Nanobody mutations at the surface of a Caldilineaceae WGR domain-containing protein

The target is a WGR domain-containing protein from a Caldilineaceae bacterium, and the sequence used may represent one domain of it. The site consists mainly of β-strands, with adjoining loops. All structures and binding effects described here are computed, and none is measured.

Target sequence: MNSYHFINHSDGHRAGRTYSVWMQPNLFGKWVVVRVHGGRSRAAVMIVTVVENREAGERLIRQICRMRALHGYDAQASHNLST

Starting nanobody (126 residues): QVQLQESGGGLVQAGGSLRLSCAASGGDIRLFLMAWFRQAPGKAREFAAGIISPAGYTDYEDSVKGRFTISRDNAKNTMYLQMNSLKPEDTAVYYCAAAPLGARAILFRPEDFDYWGKGTQVTVSS

Predicted structure:
Amino acid sequence: MNSYHFINHSDGHRAGRTYSVWMQPNLFGKWVVVRVHGGRSRAAVMIVTVVENREAGERLIRQICRMRALHGYDAQASHNLST
Amino acid sequence: QVQLQESGGGLVQAGGSLRLSCAASGGDIRLFLMAWFRQAPGKAREFAAGIISPAGYTDYEDSVKGRFTISRDNAKNTMYLQMNSLKPEDTAVYYCAAAPLGARAILFRPEDFDYWGKGTQVTVSS
């Protein structure tokens, strides 16, 4: 299961902001997509979205990655999740 | 119900190090947002560091970045906070906390966390 991490290199308001997204099971046996907005000088905000199944979560993550590229975020390397 | 127990607090001189532990029972820490909060005398309880398994995401309050490291040992169901280069302003009661991952936004405030330990005192002398 992969996590995706982004940093914004634009020269605008969003410069230096970070964005992380991954999916995982939760305590209730559901899949969730977890998104964290952060930055070096700002408080983090985490948004948890429950999705219908693993495939729905993967689709949502692909959509999020495409949107982040449009807003000046550069993808960092994907990471393997530990068990 | 998840139960959390902190340990490892104590008295240390400025510049020293401590490692806090948070042992969890009744639930798998991999399924929670786990965090350390601290409360200095006369101040509100504030976020210090957080970790989410299995992704390994970590985040830190600005004043502790580079000095504190949050980690976990899944086999022991335990979270840790390694605190280096301690300063007198790090003096506080440190609490571990857990939030399950349900549909919501989490702003890393105390009210976002459902389960709490009793706290462990850290005192840093000058």

Numbering is sequential along each chain and follows no antibody scheme. In the starting model, the binder's CDR1 loop touches target Asn26, Leu27 and Met46, CDR2 lies over the region around target Trp22 and Gln24, and CDR3 runs along target Ala44 to Val48. All mutations are in the binder. Each variant is made from and compared with the template, meaning the best design so far.

(1) The first variant combines p.Phe32Pro in CDR1 with p.Leu101Val and p.Leu107Gln in CDR3. In the template, Phe32 rests on target Leu27 and Leu107 on target Val45, while Leu101 contacts target Gln24 and Val48 and makes a backbone-mediated hydrogen bond to target Asn26. With these mutations, the binder is predicted to grip the target far worse. No reliable binding geometry emerges, and the loss cannot be assigned to any one change.

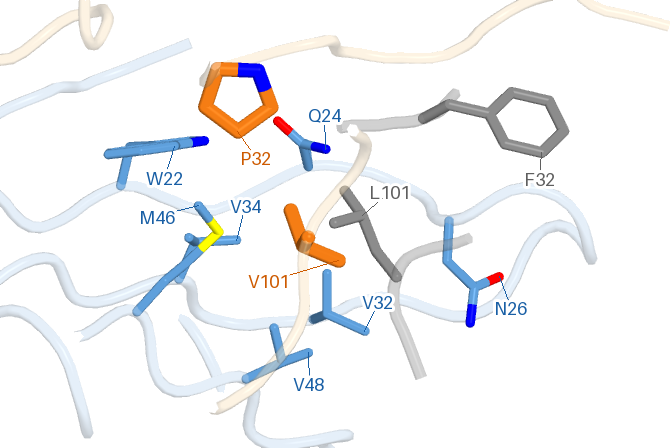
Binder p.Leu101Val and p.Phe32Pro with target Gln24, Asn26 and Val48; old side chains are gray, new ones orange and target residues blue. Only one of the repeated predictions is pictured each time, with dashes for its possible hydrogen bonds; some don't hold up in repeat predictions, and the text doesn't count them.

(2) Mutation p.Ile106Tyr replaces a CDR3 residue that lies against target Met46 and hydrogen-bonds with it, backbone to backbone. Predicted binding after this change is improved. Tyrosine keeps these interactions and also reaches target Val48, although binder Phe108 loses contact with target Val45. The ring probably covers more of the strand's hydrophobic face. This variant becomes the template.

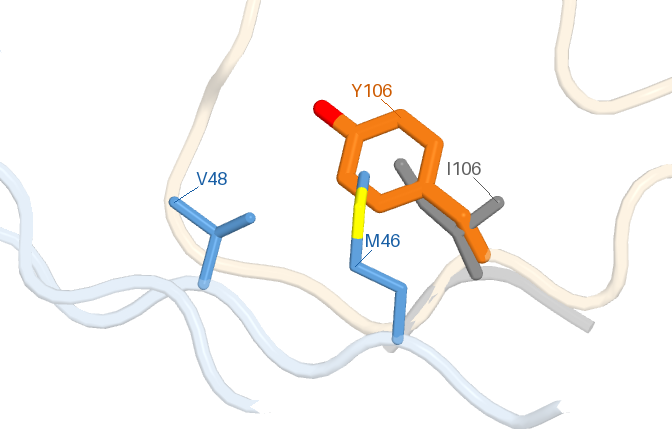
Binder p.Ile106Tyr with target Met46 and Val48.

(3) In CDR3, p.Arg104Val alters a residue whose main chain pairs with that of target Val48. Relative to the template, it greatly weakens the modelled association. The binder can no longer be placed with confidence. Valine could make the same backbone bond, so the contacts do not explain the loss.

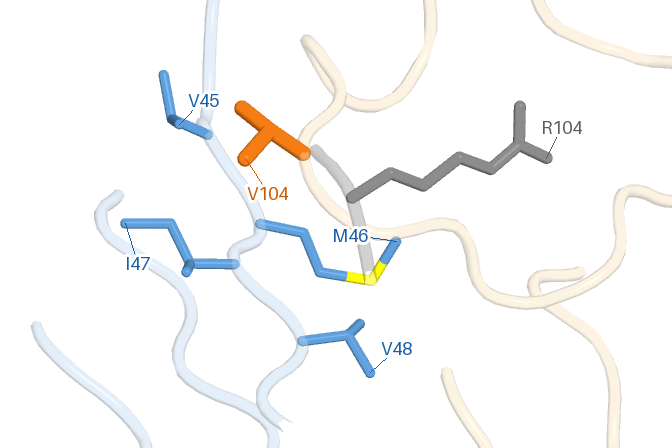
Binder p.Arg104Val with target Val45 through Val48.

(4) Here p.Ser53Thr in CDR2 accompanies p.Arg104Tyr and p.Leu107Ile. Ser53 has a backbone-mediated hydrogen bond to target Gln24, Arg104 pairs with target Val48, and Leu107 touches target Val45. The resulting binder is expected to grip far worse, and its position is uncertain. Loss of Arg104 is a plausible contributor given variant 3, but the effects are not separated.

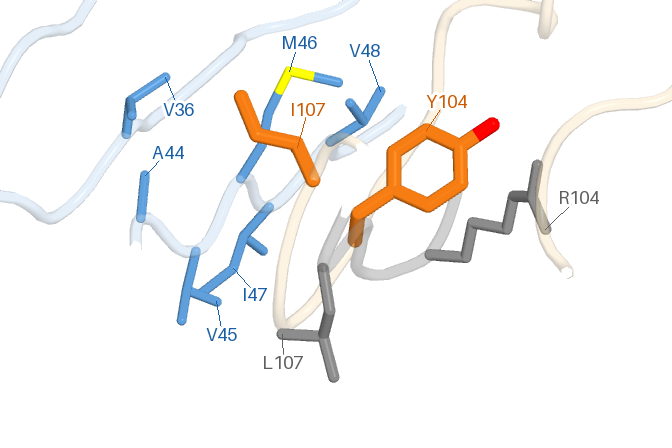
Binder p.Leu107Ile and p.Arg104Tyr, laid onto the template's pose, with target Val45 and Val48.

(5) Mutation p.Leu33Ser changes a CDR1 side chain that sits against target Met46. Computed binding is sharply reduced, with no dependable bound structure. Small, polar serine probably leaves the methionine without a needed hydrophobic partner.

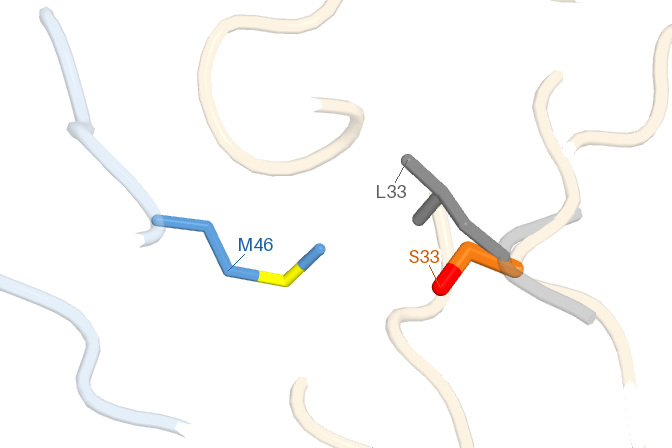
Binder p.Leu33Ser, laid onto the template's pose, with target Met46.

(6) In CDR2, p.Ala55Leu enlarges a residue touching target Trp22 and Leu81. Relative to the template, the predicted association is essentially unaltered. Leucine retains the tryptophan contact but loses the one with Leu81, so the extra bulk appears tolerated without being useful. Alanine is retained.

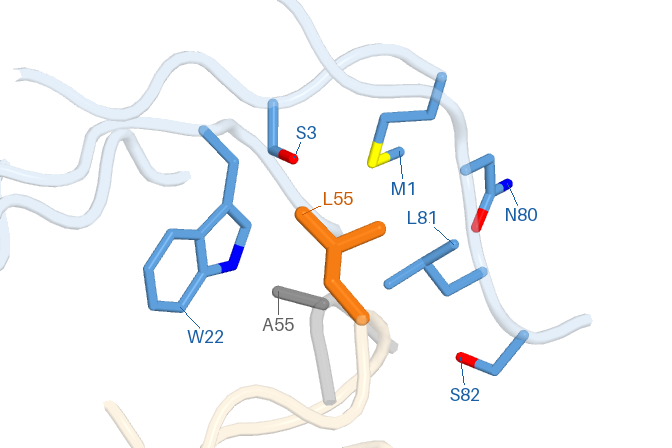
Binder p.Ala55Leu with target Trp22 and Leu81.

(7) Mutation p.Leu107Asn puts a polar amide in place of the leucine lying on target Val45. With it, the binder is predicted to grip about as well as before. Asparagine only grazes target Ala44 and Val45, suggesting that the leucine contact contributes little. The template is unchanged.

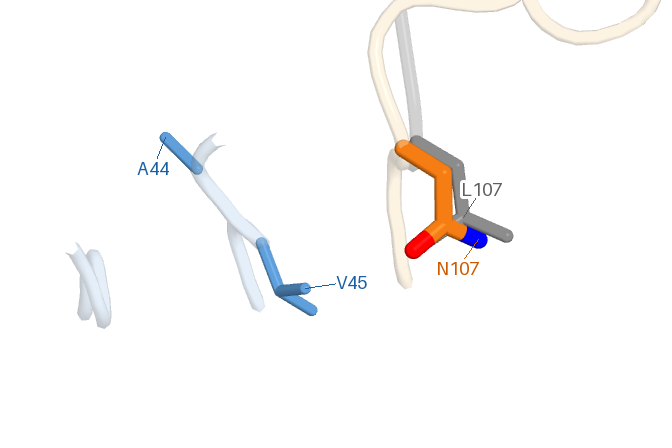
Binder p.Leu107Asn with target Ala44 and Val45.

(8) Next, p.Tyr106Trp enlarges the ring that covers target Met46 and Val48, at a position also backbone-bonded to Met46. Modelled binding falls steeply, and no trustworthy arrangement of the complex is found. Since isoleucine is accommodated and tyrosine is better, the indole may exceed the available space or disturb the strand pairing.

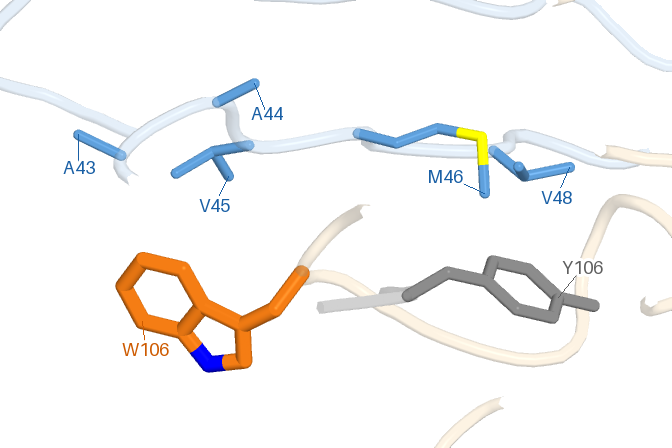
Binder p.Tyr106Trp with target Met46 and Val48.

(9) This variant introduces p.Leu101Trp, p.Arg104Tyr and p.Ala105Tyr into CDR3. Leu101 engages target Gln24, Asn26 and Val48, Arg104 pairs with target Val48, and Ala105 lightly brushes target Met46 and Ile47. Together the mutations greatly weaken the computed association, leaving the binding mode unresolved. Three new aromatic side chains may crowd the loop, although none is tested alone.

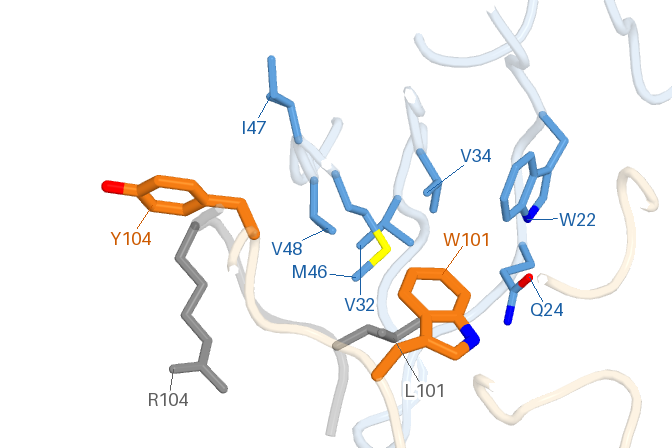
Binder p.Leu101Trp and p.Arg104Tyr with target Gln24, Met46 and Val48.

(10) Mutation p.Leu101Ser shortens the side chain lying against target Gln24 and Val48, at the residue hydrogen-bonded to target Asn26. The binder is predicted to grip far worse and has no well-defined placement. Hydrophobic filling probably matters here. Valine and tryptophan also appear only in much poorer variants, albeit with other mutations, which is consistent with a need for leucine's particular size and shape.

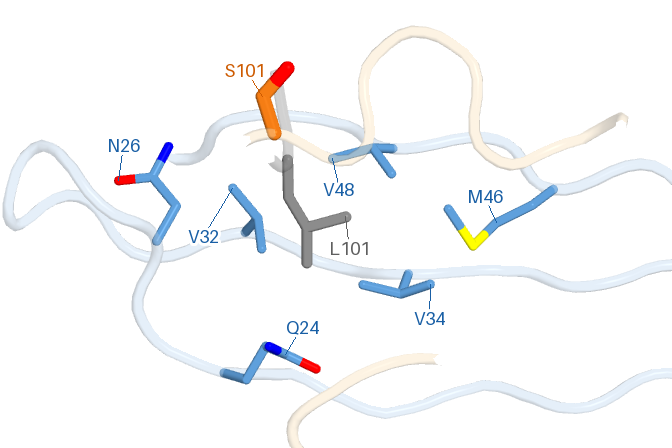
Binder p.Leu101Ser, laid onto the template's pose, with target Gln24, Asn26 and Val48.

(11) In CDR2, p.Tyr57Lys replaces a ring that rests on target Ser20, Trp22 and Val36. Expected binding after the mutation is much reduced, and the model settles on no credible complex. A flexible, charged chain is probably a poor substitute for a flat ring on this largely nonpolar patch.

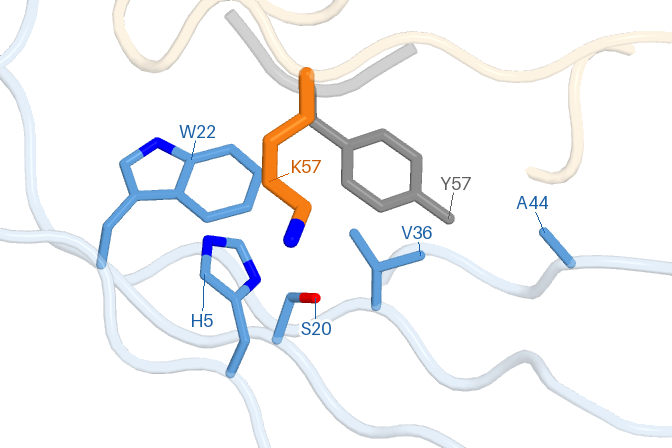
Binder p.Tyr57Lys, laid onto the template's pose, with target Ser20, Trp22 and Val36.

(12) Mutation p.Ile52Val removes a single carbon from a CDR2 side chain contacting target Trp22 and Met46. Relative to the template, it strengthens the predicted association. Valine keeps the same partners, and binder Arg30 gains a backbone-mediated hydrogen bond to target Gln24. The smaller side chain may let the neighbouring loops settle more favorably. This variant becomes the template.

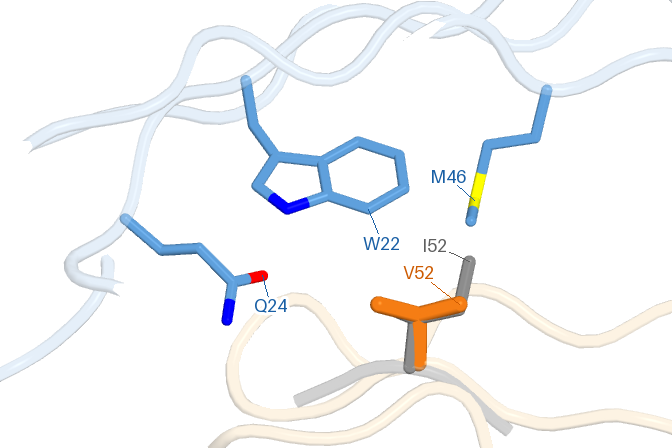
Binder p.Ile52Val with target Trp22, Gln24 and Met46.

(13) Mutations p.Arg30Leu, p.Ala55Pro and p.Ala105Arg affect all three CDRs. In the template, Arg30 hydrogen-bonds to target Gln24, Ala55 touches target Trp22, and Ala105 skims target Met46 and Ile47. With this combination, the modelled grip is far worse. No convincing bound geometry is obtained, so the individual effects cannot be traced.

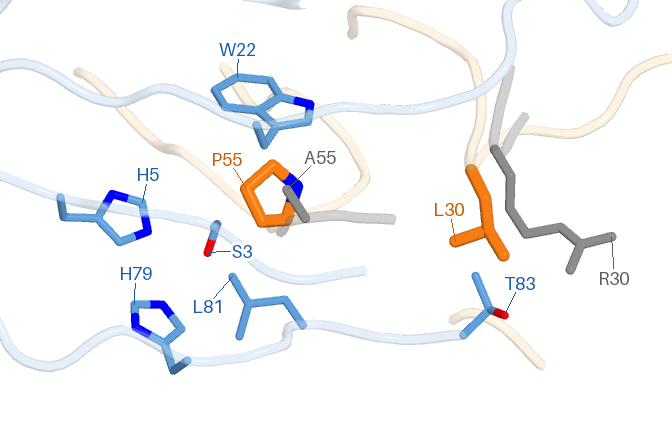
Binder p.Ala55Pro and p.Arg30Leu with target Trp22 and Leu81.

(14) Mutation p.Ala105Arg is now made alone, at the position in marginal contact with target Met46 and Ile47. Predicted binding is greatly reduced. The binder shifts, leaving the arginine grazing target Ala43 through Val45. Binder Arg104 now pairs with the backbone of target Met46, binder Leu101 touches that methionine, and binder Tyr106 reaches target Ala43. The hydrogen bonds to target Gln24 from Ser53 and to target Asn26 from Leu101 are lost, as is the contact of Tyr57 with target Ser20. CDR3 seems to slip along the strand, so even a lightly contacting position may need to stay small.

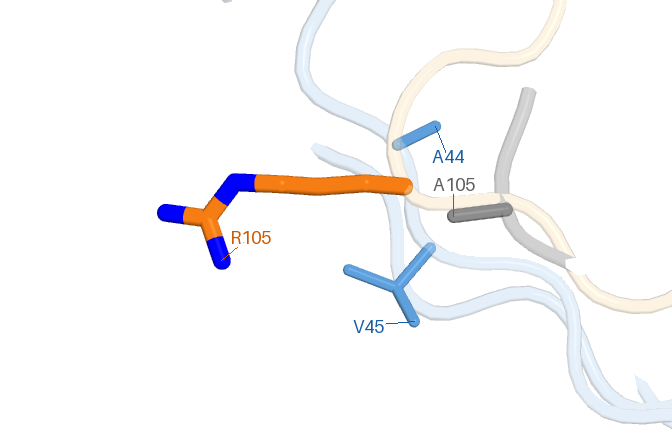
Binder p.Ala105Arg with target Ala44 and Val45, the old binder laid onto the new pose.

(15) Mutation p.Tyr57Asp substitutes a short acidic side chain for the ring on target Ser20, Trp22 and Val36. It markedly weakens the computed association. Aspartate makes only glancing contact with target His5. Binder Val52 and Ala55 leave target Trp22, which binder Pro54 now touches, and binder Ser53 loses its bond to target Gln24. With both charges disfavored at position 57, the ring probably serves to anchor CDR2.

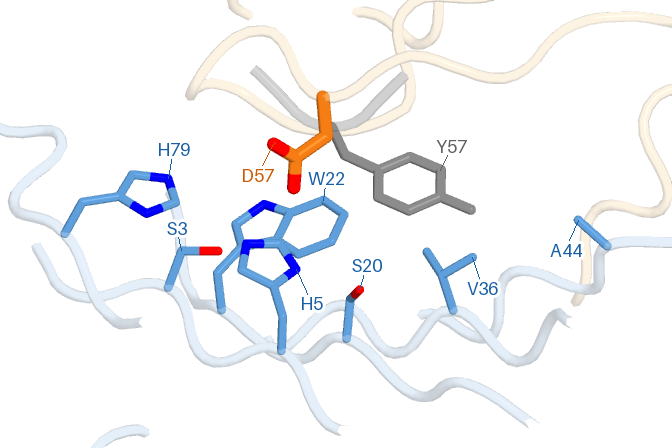
Binder p.Tyr57Asp with target His5, Ser20, Trp22 and Val36.

(16) This variant combines p.Leu33Ala, p.Ala55Pro and p.Arg104Val, at residues that meet target Met46, Trp22 and the Val48 backbone, respectively. The binder is expected to grip far worse, and its orientation is undetermined. This agrees with the effects of shortening Leu33 in variant 5 and replacing Arg104 in variant 3. The proline's own effect remains unknown.

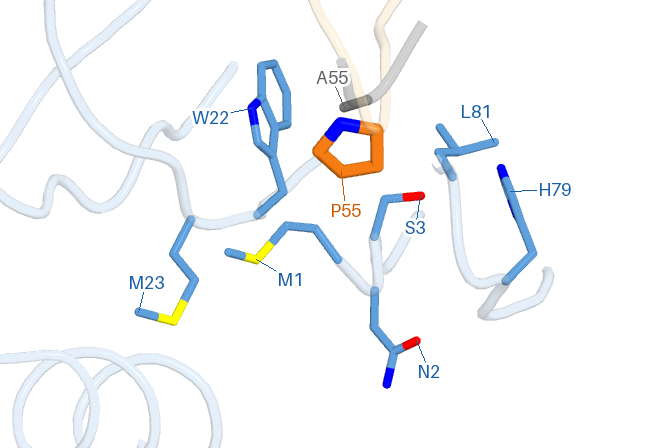
Binder p.Ala55Pro with target Trp22 and Leu81.

(17) Mutations p.Ser53Gly, p.Pro54Val and p.Tyr57Trp all fall in CDR2. Ser53 hydrogen-bonds to target Gln24, Pro54 rests against the same residue, and Tyr57 covers target Ser20, Trp22 and Val36. Modelled binding after these changes is improved. Glycine has little contact with target Trp22 and Gln24, but Val54 takes up a backbone-mediated hydrogen bond to Gln24 and lies against both it and target Leu81. Trp57 covers target Trp22, Val36 and Ala44. Replacing proline frees a backbone NH, and glycine may help the turn adjust, although neither change is isolated. All three are carried into the template.

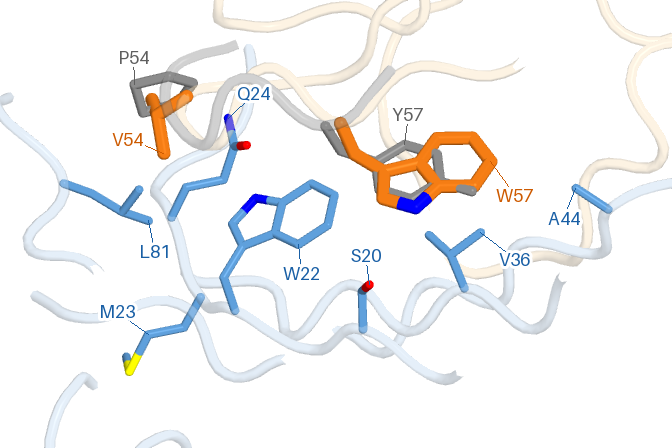
Binder p.Tyr57Trp and p.Pro54Val with target Trp22, Gln24, Val36, Ala44 and Leu81.

(18) Mutation p.Trp57Tyr restores the original residue where tryptophan contacts target Trp22, Val36 and Ala44. Relative to the template, it leaves the predicted association about the same. Tyrosine regains target Ser20 in place of Ala44. Either ring appears adequate, suggesting that the gain in variant 17 comes mainly from position 53, position 54 or both. The template keeps tryptophan.

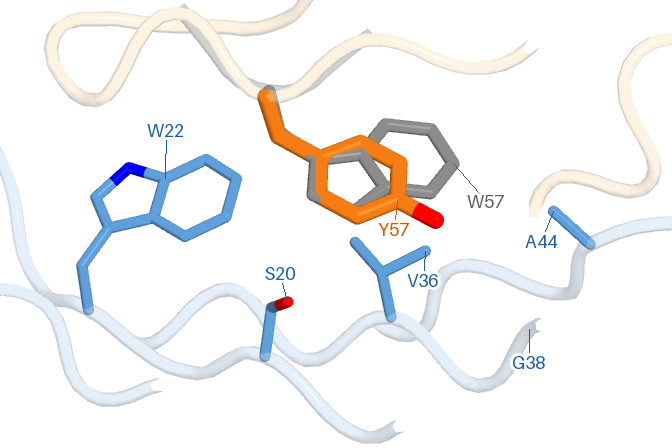
Binder p.Trp57Tyr with target Ser20, Trp22, Val36 and Ala44.

(19) In CDR1, p.Leu31Phe replaces a side chain lying on target Leu27. With it, the computed grip is about the same. Phenylalanine spreads across target Pro25, Asn26 and Leu27, while binder Leu101 loses its contact with target Gln24, so the changes may offset each other. Leucine is retained.

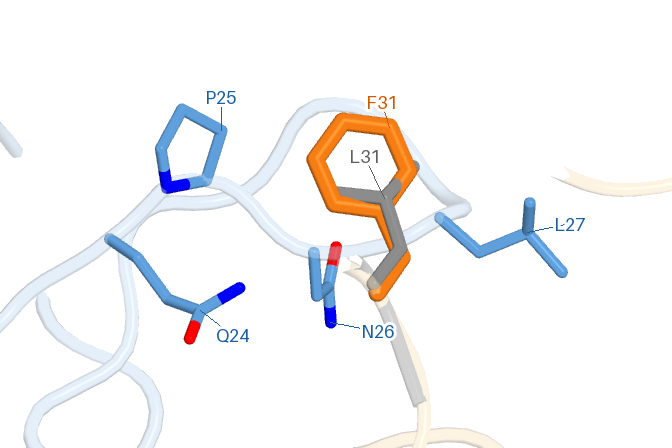
Binder p.Leu31Phe with target Gln24 through Leu27.

The best design overall is variant 17, which carries p.Ile52Val, p.Ser53Gly, p.Pro54Val, p.Tyr57Trp and p.Ile106Tyr. It is predicted to bind far better than the starting nanobody, and its interface is modelled with confidence.

Final sequence: QVQLQESGGGLVQAGGSLRLSCAASGGDIRLFLMAWFRQAPGKAREFAAGIVGVAGWTDYEDSVKGRFTISRDNAKNTMYLQMNSLKPEDTAVYYCAAAPLGARAYLFRPEDFDYWGKGTQVTVSS

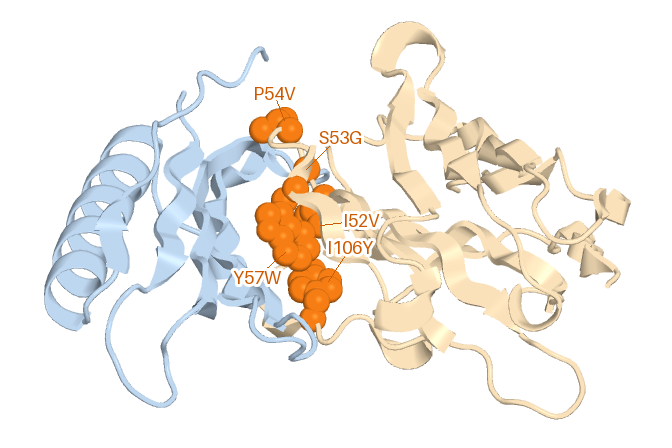
The final complex, with the target pale blue, the binder pale orange and side chains that differ from the start shown as orange spheres.

The predictions favor a binder that pairs its CDR3 backbone with target Met46 and Val48 and covers the adjacent nonpolar surface with closely fitting side chains. On the binder, this means leucine at 33 against target Met46, leucine at 101 against target Gln24 and Val48, and tyrosine at 106 across target Met46 and Val48, with Arg104 and the small Ala105 preserved. Around target Trp22, the models favor valine at binder position 52 and either tyrosine or tryptophan at 57, together with the Gly53 and Val54 pair beside target Gln24. Binder positions 31, 55 and 107 each accept the single substitution tested alone, without predicted gain. The changes to avoid, according to the models, are serine at 33 or 101, a charged residue at 57, valine at 104, arginine at 105 and tryptophan at 106.